# Side-chain swaps in a minibinder against a bacterial helix-turn-helix regulator

Target, a bacterial helix-turn-helix transcriptional regulator or one domain of it: MVLSYNKLWKMLIDRKLKKKDLQKMTHLSSSVIAKMGRDESVHLDTIVKICIALQCNISDIVELQRKEA

Starting minibinder, 78 residues: MSREEIIREARRLRDEAIRAVSESGAPEEEKAAGYRLILDLEREALEVLPNLEFARPLLKAFRGLMEITKEFEEREFS

Structure prediction before any mutation:
Amino acid sequence: MVLSYNKLWKMLIDRKLKKKDLQKMTHLSSSVIAKMGRDESVHLDTIVKICIALQCNISDIVELQRKEA
Amino acid sequence: MSREEIIREARRLRDEAIRAVSESGAPEEEKAAGYRLILDLEREALEVLPNLEFARPLLKAFRGLMEITKEFEEREFS
């Protein structure tokens, strides 16, 4: 199983926010945002900061996928 | 909650998620991936935990991740 951030990107679209807006809201680096765009691992505190900034639960932005694909 | 209580709760949640993976019908390679993910997330949570003001949001997120893991195993491999 692997973590996917597809739900995060969908939430940004629904709220009419860009990745730059998320970066400003969370004070995360552009490299961290780019890593998440590639579904690369980021530290758990990064995910927590996003949940706080978007006032959402982690299940709203993260999902698990089977590794086979 | 004290730091000790938060650590204890995180370990309880980890153990529940590990048990769900071990008891699932998943292939051994998928079980190994699940154990690694759970243990990596716990390690990361415990590394940040000394900042008590950040600890409650962190525990909430960790609990959510452990629940997502349990639901995934149940849905995909049972």
């Amino acid at each position: 199983m692997v973590l996917s951030y597809n739900k995060l990107w969908k939430m940004l679209i629904d709220r009419k926010l860009k990745k730059k807006d998320l970066q400003k809201m969370t004070h995360l680096s552009s490299s961290v945002i780019a890593k998440m765009g590639r579904d690369e691992s980021v530290h758990l505190d990064t995910i927590v900061k996003i949940c706080i900034a978007l006032q959402c639960n982690i299940s709203d932005i993260v999902e698990l996928q089977r590794k086979e694909a | 909650m004290s730091r000790e209580e938060i650590i204890r709760e995180a370990r309880r949640l980890r153990d529940e998620a590990i048990r769900a993976v071990s008891e699932s019908g998943a292939p051994e390679e998928e079980k190994a991936a699940g154990y690694r993910l759970i243990l990596d997330l716990e390690r990361e949570a415990l590394e940040v935990l000394p900042n008590l003001e950040f600890a409650r949001p962190l525990l909430k997120a960790f609990r959510g991740l452990m629940e997502i893991t349990k639901e995934f195993e149940e849905r995909e491999f049972s």

The site included a helical stretch of the target bearing L44, D45, V48, K49, C51 and I52, with H43 in the loop just before it. It continued past N57, I58 and S59 to the strand residues L3, L64 and Q65 and the loop residues M1 and R66. The binder met this mix of hydrophobic and polar groups with its second and third helices.

All structures and binding outcomes here came from computation, and none was measured. Each trial made one swap in the baseline, meaning the best design up to that point.

## 1. V48A

Binder V48, in helix 2, rested against target D45 and was shortened to alanine. The swap was expected to reduce affinity sharply, so the starting design remained the baseline.

The variant could not be placed reliably on the target, leaving no new contacts to interpret. Alanine lacks valine's two methyl branches, and their removal may have loosened the packing there.

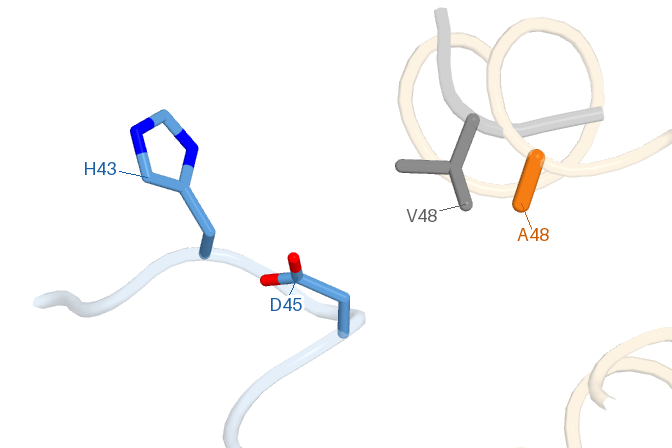
V48A near target H43 and D45, with the old side chain in gray, the new one in orange and target residues in blue. Only one of the repeated predictions is pictured each time, with dashes for its possible hydrogen bonds; only those that persist from model to model count as bonds in the text.

## 2. E30Y

Tyrosine replaced binder E30, a helix 2 residue hydrogen-bonded to the backbone of target M1. Predicted affinity fell steeply, and glutamate was kept.

No dependable bound structure emerged. A carboxylate is a good partner for a backbone NH, and the bulky, neutral tyrosine probably could not reproduce that interaction.

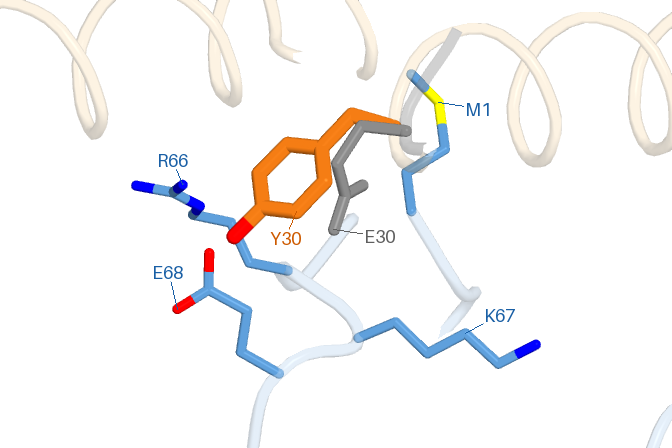
E30Y laid onto the baseline's pose, with target M1, R66, K67 and E68.

## 3. E76R

In helix 3, binder E76 lay against target R66 and formed a salt bridge with it. Changing it to arginine was expected to reduce affinity greatly, and the swap was dropped.

The binding geometry became uncertain. Charge reversal offered a likely explanation, since it would replace an attractive pair with two neighboring positive charges.

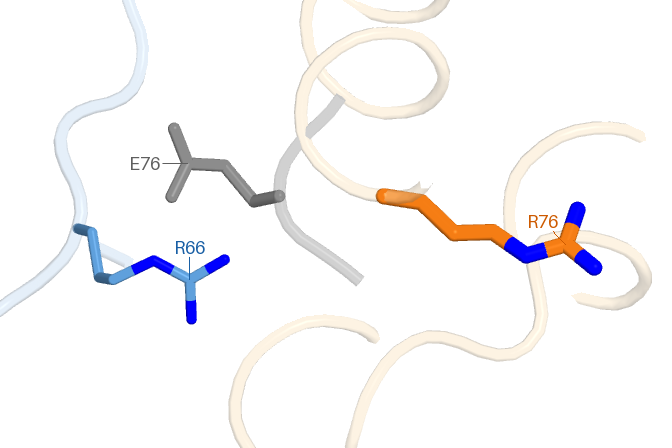
E76R beside target R66.

## 4. E44V

Binder E44, in helix 2, made a hydrogen bond to the backbone of target L44 and was exchanged for valine. A large loss of affinity was predicted, leaving the baseline unchanged.

The modelled complex was too uncertain to inspect. Valine's side chain cannot form hydrogen bonds, so the swap presumably removed an anchor that helped position helix 2.

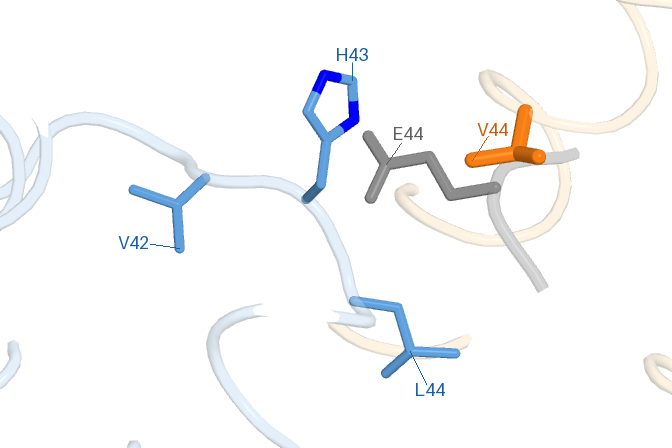
E44V with target V42, H43 and L44.

## 5. E76W

Binder E76, the salt-bridge partner of target R66, next became tryptophan. This too was expected to reduce affinity severely, and E76 stayed.

Again there was no trustworthy placement. An aromatic ring can stack against arginine, but the losses with both a neutral and a positive replacement suggested that the negative charge itself mattered. Their extra bulk may also have contributed.

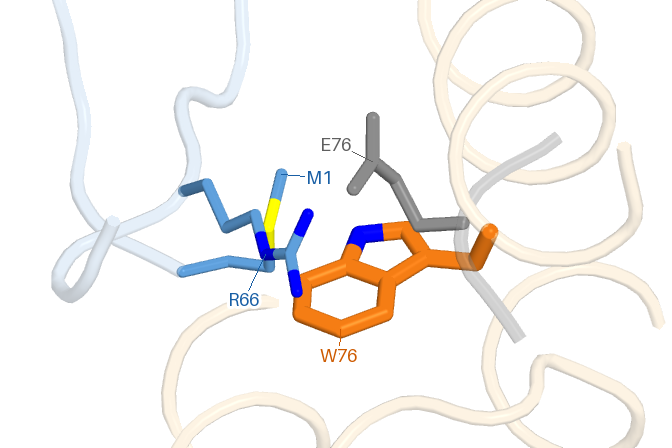
E76W with target M1 and R66.

## 6. G34N

Binder G34, in helix 2, only grazed target M1. With asparagine in its place, computed affinity was far lower, and the swap was set aside.

The variant had no well-defined binding mode. Glycine may have left room for the target to approach, in which case a larger residue would crowd it. A position with little contact is not necessarily free to change.

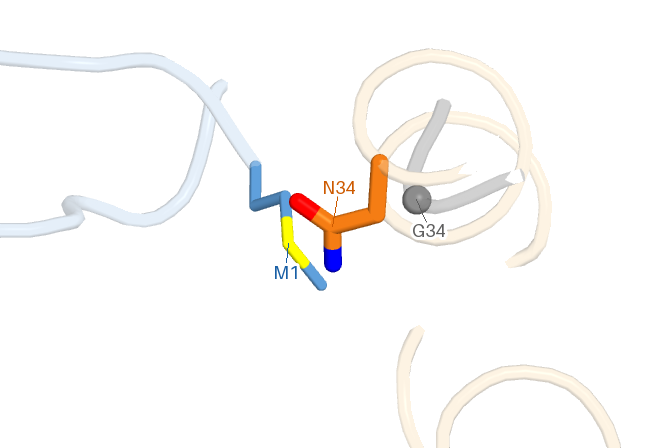
G34N superimposed on the baseline's pose, near target M1.

## 7. L58S

Serine was substituted for binder L58, which sat in helix 3 against target L44. The change was expected to reduce affinity markedly, so leucine remained.

No reliable complex was obtained. Trading leucine for a small polar side chain plausibly removed hydrophobic contact that this baseline depended on.

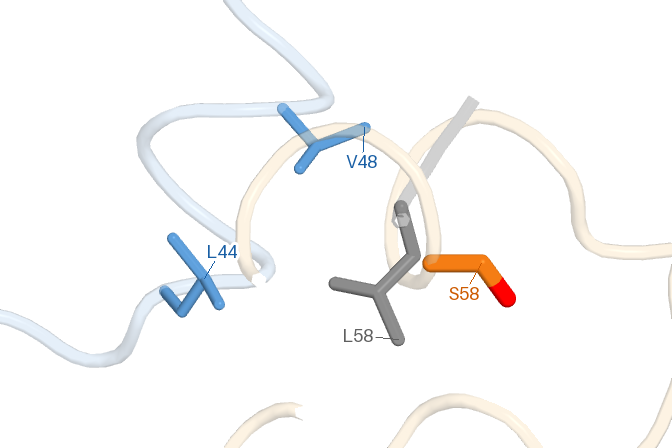
L58S laid onto the starting design's pose, with target L44 and V48.

## 8. G64N

Binder G64, in helix 3, made marginal contact with target I58 and was changed to asparagine. Modelled affinity dropped a long way, and the starting design still stood.

The variant's position on the target was unresolved. As at binder position 34, the likeliest reading was that a polar side chain had been forced into a space where the two proteins came close.

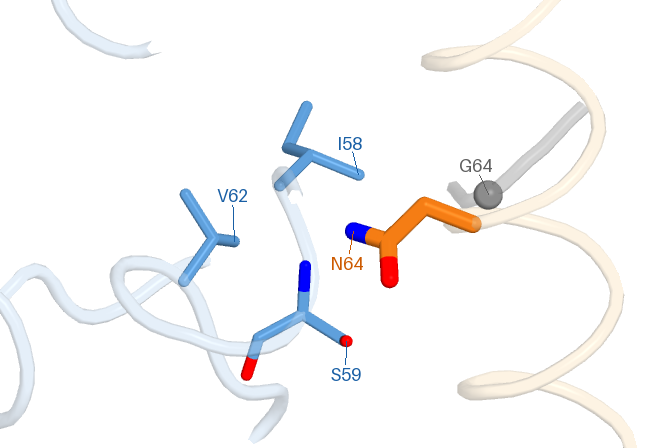
G64N overlaid on the baseline's pose, with target I58, S59 and V62.

## 9. A61V

Binder A61, in helix 3, lightly brushed target V48 and I58. Enlarging it to valine was expected to enhance affinity, and this variant became the baseline.

V61 packed against target V48, C51 and I58. Its added methyl groups apparently filled a hydrophobic recess that alanine had left partly empty. Valine is less favorable in a helix than alanine, so the improved fit presumably outweighed that cost.

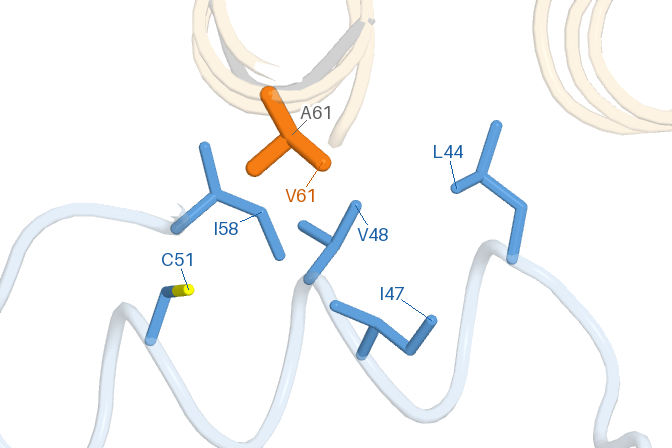
A61V among target L44, I47, V48, C51 and I58.

## 10. L58S

With V61 in place, binder L58 still leaned on target L44 and was again changed to serine. The prediction was once more a steep fall in affinity, and the swap was not retained.

No credible bound arrangement was found. The added packing at binder position 61 did not appear sufficient to make up for the missing leucine.

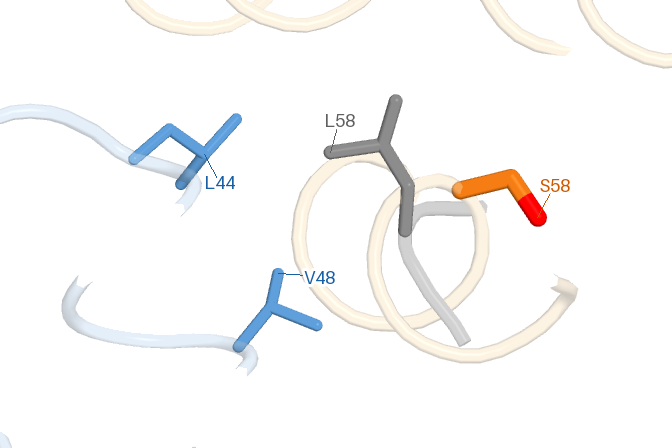
L58S laid onto the pose of the A61V baseline, with target L44 and V48.

## 11. E73F

Phenylalanine replaced binder E73, a helix 3 residue lying against target M1. The swap was expected to enhance affinity greatly and joined A61V in the baseline.

F73 also contacted target M1, while binder T69 gained a contact with target L64. Methionine's side chain is nonpolar, so it probably suited an aromatic ring better than a carboxylate, which is costly to shield from water.

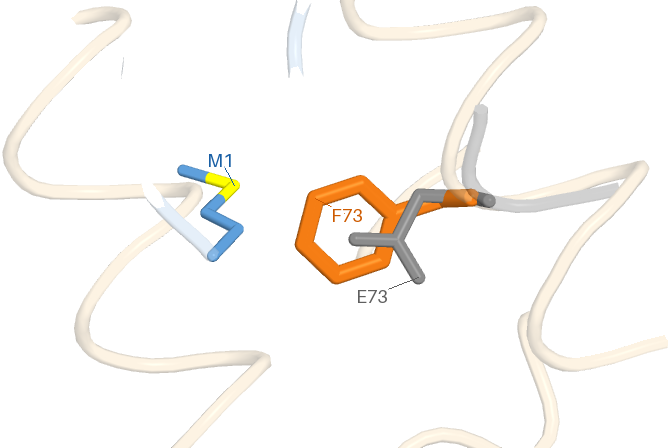
E73F next to target M1.

## 12. F77V

Near the end of helix 3, binder F77 lay against target R66. Valine at this position was expected to reduce affinity, so phenylalanine was kept.

V77 made no consistent contact with the target, and binder F72 lost touch with target Q65. Binder E30 gave up its hydrogen bond to the target M1 backbone and formed a salt bridge with target R66. Valine was probably too short to reach the arginine, allowing this end of the interface to rearrange.

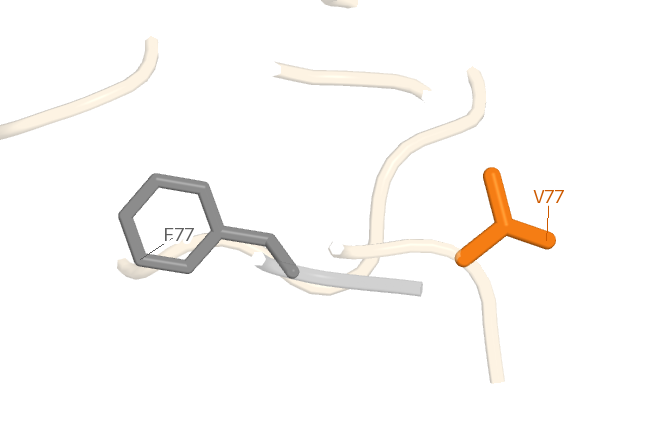
F77V with the old binder laid onto the new pose and no target residue near enough to be drawn.

## 13. F73V

Binder F73, in contact with target M1, was trimmed to valine. Predicted affinity was about the same, and the baseline retained F73.

V73 still packed against target M1. Binder L37 shifted from target M1 to L3, and binder E30 gained a hydrogen bond to the backbone of target K67. The aromatic ring thus seemed dispensable at position 73.

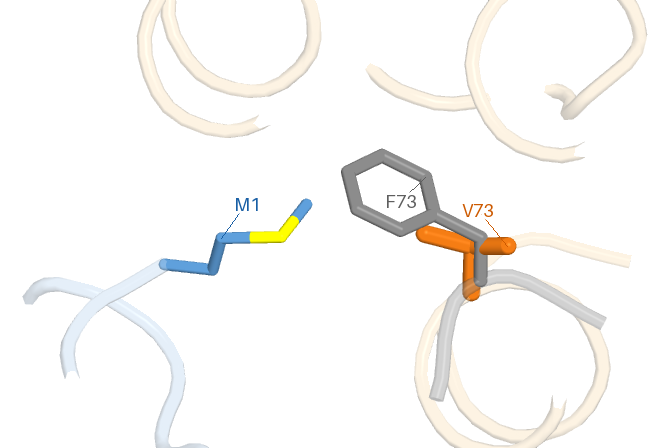
F73V beside target M1.

## 14. F73I

Isoleucine was then tried in place of binder F73, opposite target M1. This was expected to leave affinity essentially unchanged, and F73 again stayed.

I73 only skimmed target M1, while binder E30 gained packing against that methionine and binder L37 reached target L3. Three different hydrophobic residues had now performed alike. The benefit of E73F may therefore have come mostly from removing glutamate, with the exact shape of its replacement mattering little.

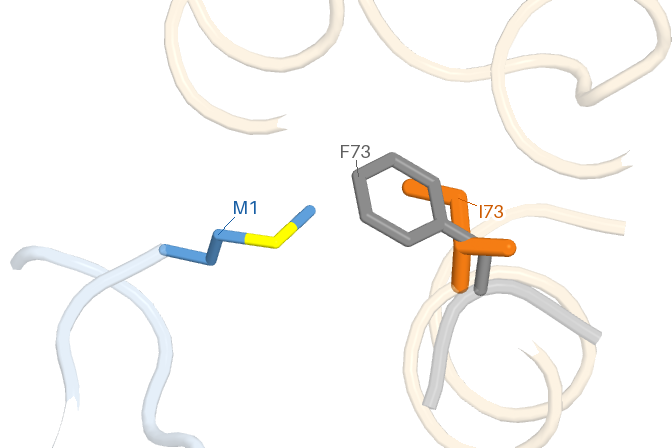
F73I beside target M1.

## 15. E30M

Binder E30, still hydrogen-bonded to the backbone of target M1, was swapped for methionine. A large reduction in affinity was computed, and the baseline held.

M30 packed against target M1 without making the hydrogen bond, and binder V61 lost its contact with target I58. Together with E30Y, this suggested that position 30 needed glutamate's polar interaction, for which nonpolar contact was a poor substitute.

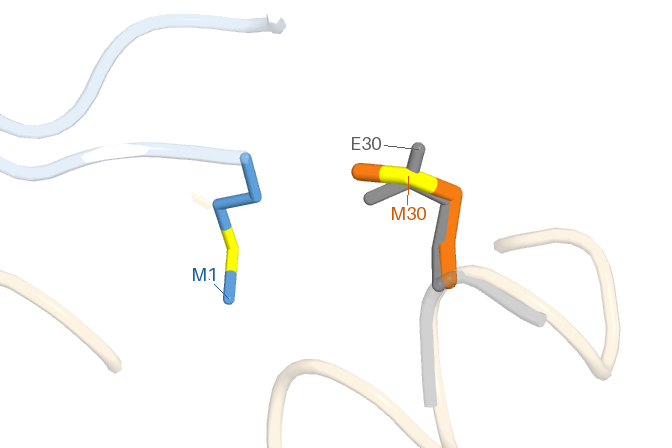
E30M with target M1.

## 16. L37F

In helix 2, binder L37 touched target M1 and L64. A phenylalanine there was expected to enhance affinity, and it was carried forward with A61V + E73F.

F37 kept both contacts and added target L3, although binder T69 no longer packed against target L64. The broader ring probably covered this hydrophobic cluster more fully. Leucine had reached target L3 in some variants, but had not done so in the baseline.

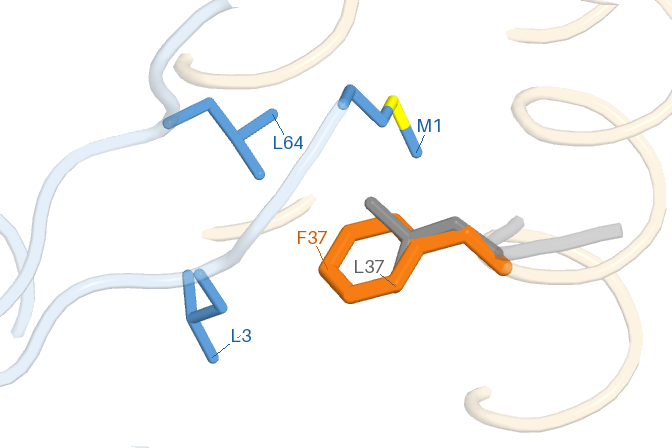
L37F with target M1, L3 and L64.

## 17. L58S

Binder L58, resting on target L44, was changed to serine in the baseline carrying L37F + A61V + E73F. Here the swap was expected to enhance affinity, and it was kept.

S58 made only glancing contact with target L44 and V48, which did not explain the gain. The same swap had caused large predicted losses in trials 7 and 10. Since then E73F and L37F had been added, and they may have made the interface less dependent on L58, though no trial separated their roles in this reversal.

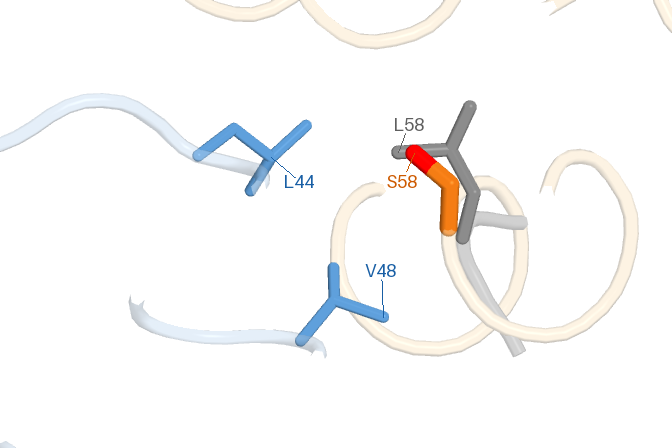
L58S with target L44 and V48.

## The best design and what the target favored

The best design carried L37F + L58S + A61V + E73F: MSREEIIREARRLRDEAIRAVSESGAPEEEKAAGYRFILDLEREALEVLPNLEFARPSLKVFRGLMEITKEFFEREFS

Together these swaps were expected to enhance affinity greatly over the start, and the interface was modelled with confidence. In that complex, binder L41 also packed against target L44, and binder E47 hydrogen-bonded to target H43.

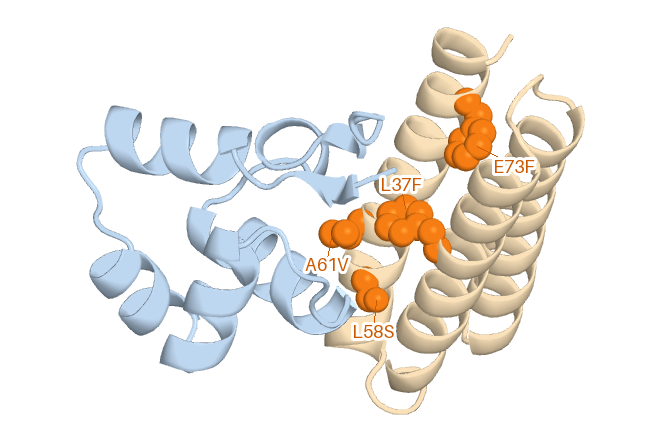
The final complex, with the target in pale blue, the binder in pale orange and side chains that differ from the start as orange spheres.

The predictions favored hydrophobic side chains sized to two patches on the target. Valine at binder position 61 fitted against target V48, C51 and I58, and phenylalanine at 37 spanned target M1, L3 and L64. Binder position 73 did about equally well with phenylalanine, valine or isoleucine, whereas 77 favored phenylalanine over valine beside target R66. Binder F54, P57, L65, I68 and F72 supplied further packing but were never varied.

Around that packing, the predictions favored keeping three binder glutamates: E30 and E44 for hydrogen bonds to the target backbone, and E76 for its salt bridge with target R66. They argued against glutamate at binder position 73 and, in the starting design, against alanine at 48 or asparagine in place of G34 or G64. Serine at 58 was favored only with the other three swaps present, so that preference should not be assumed for a different baseline.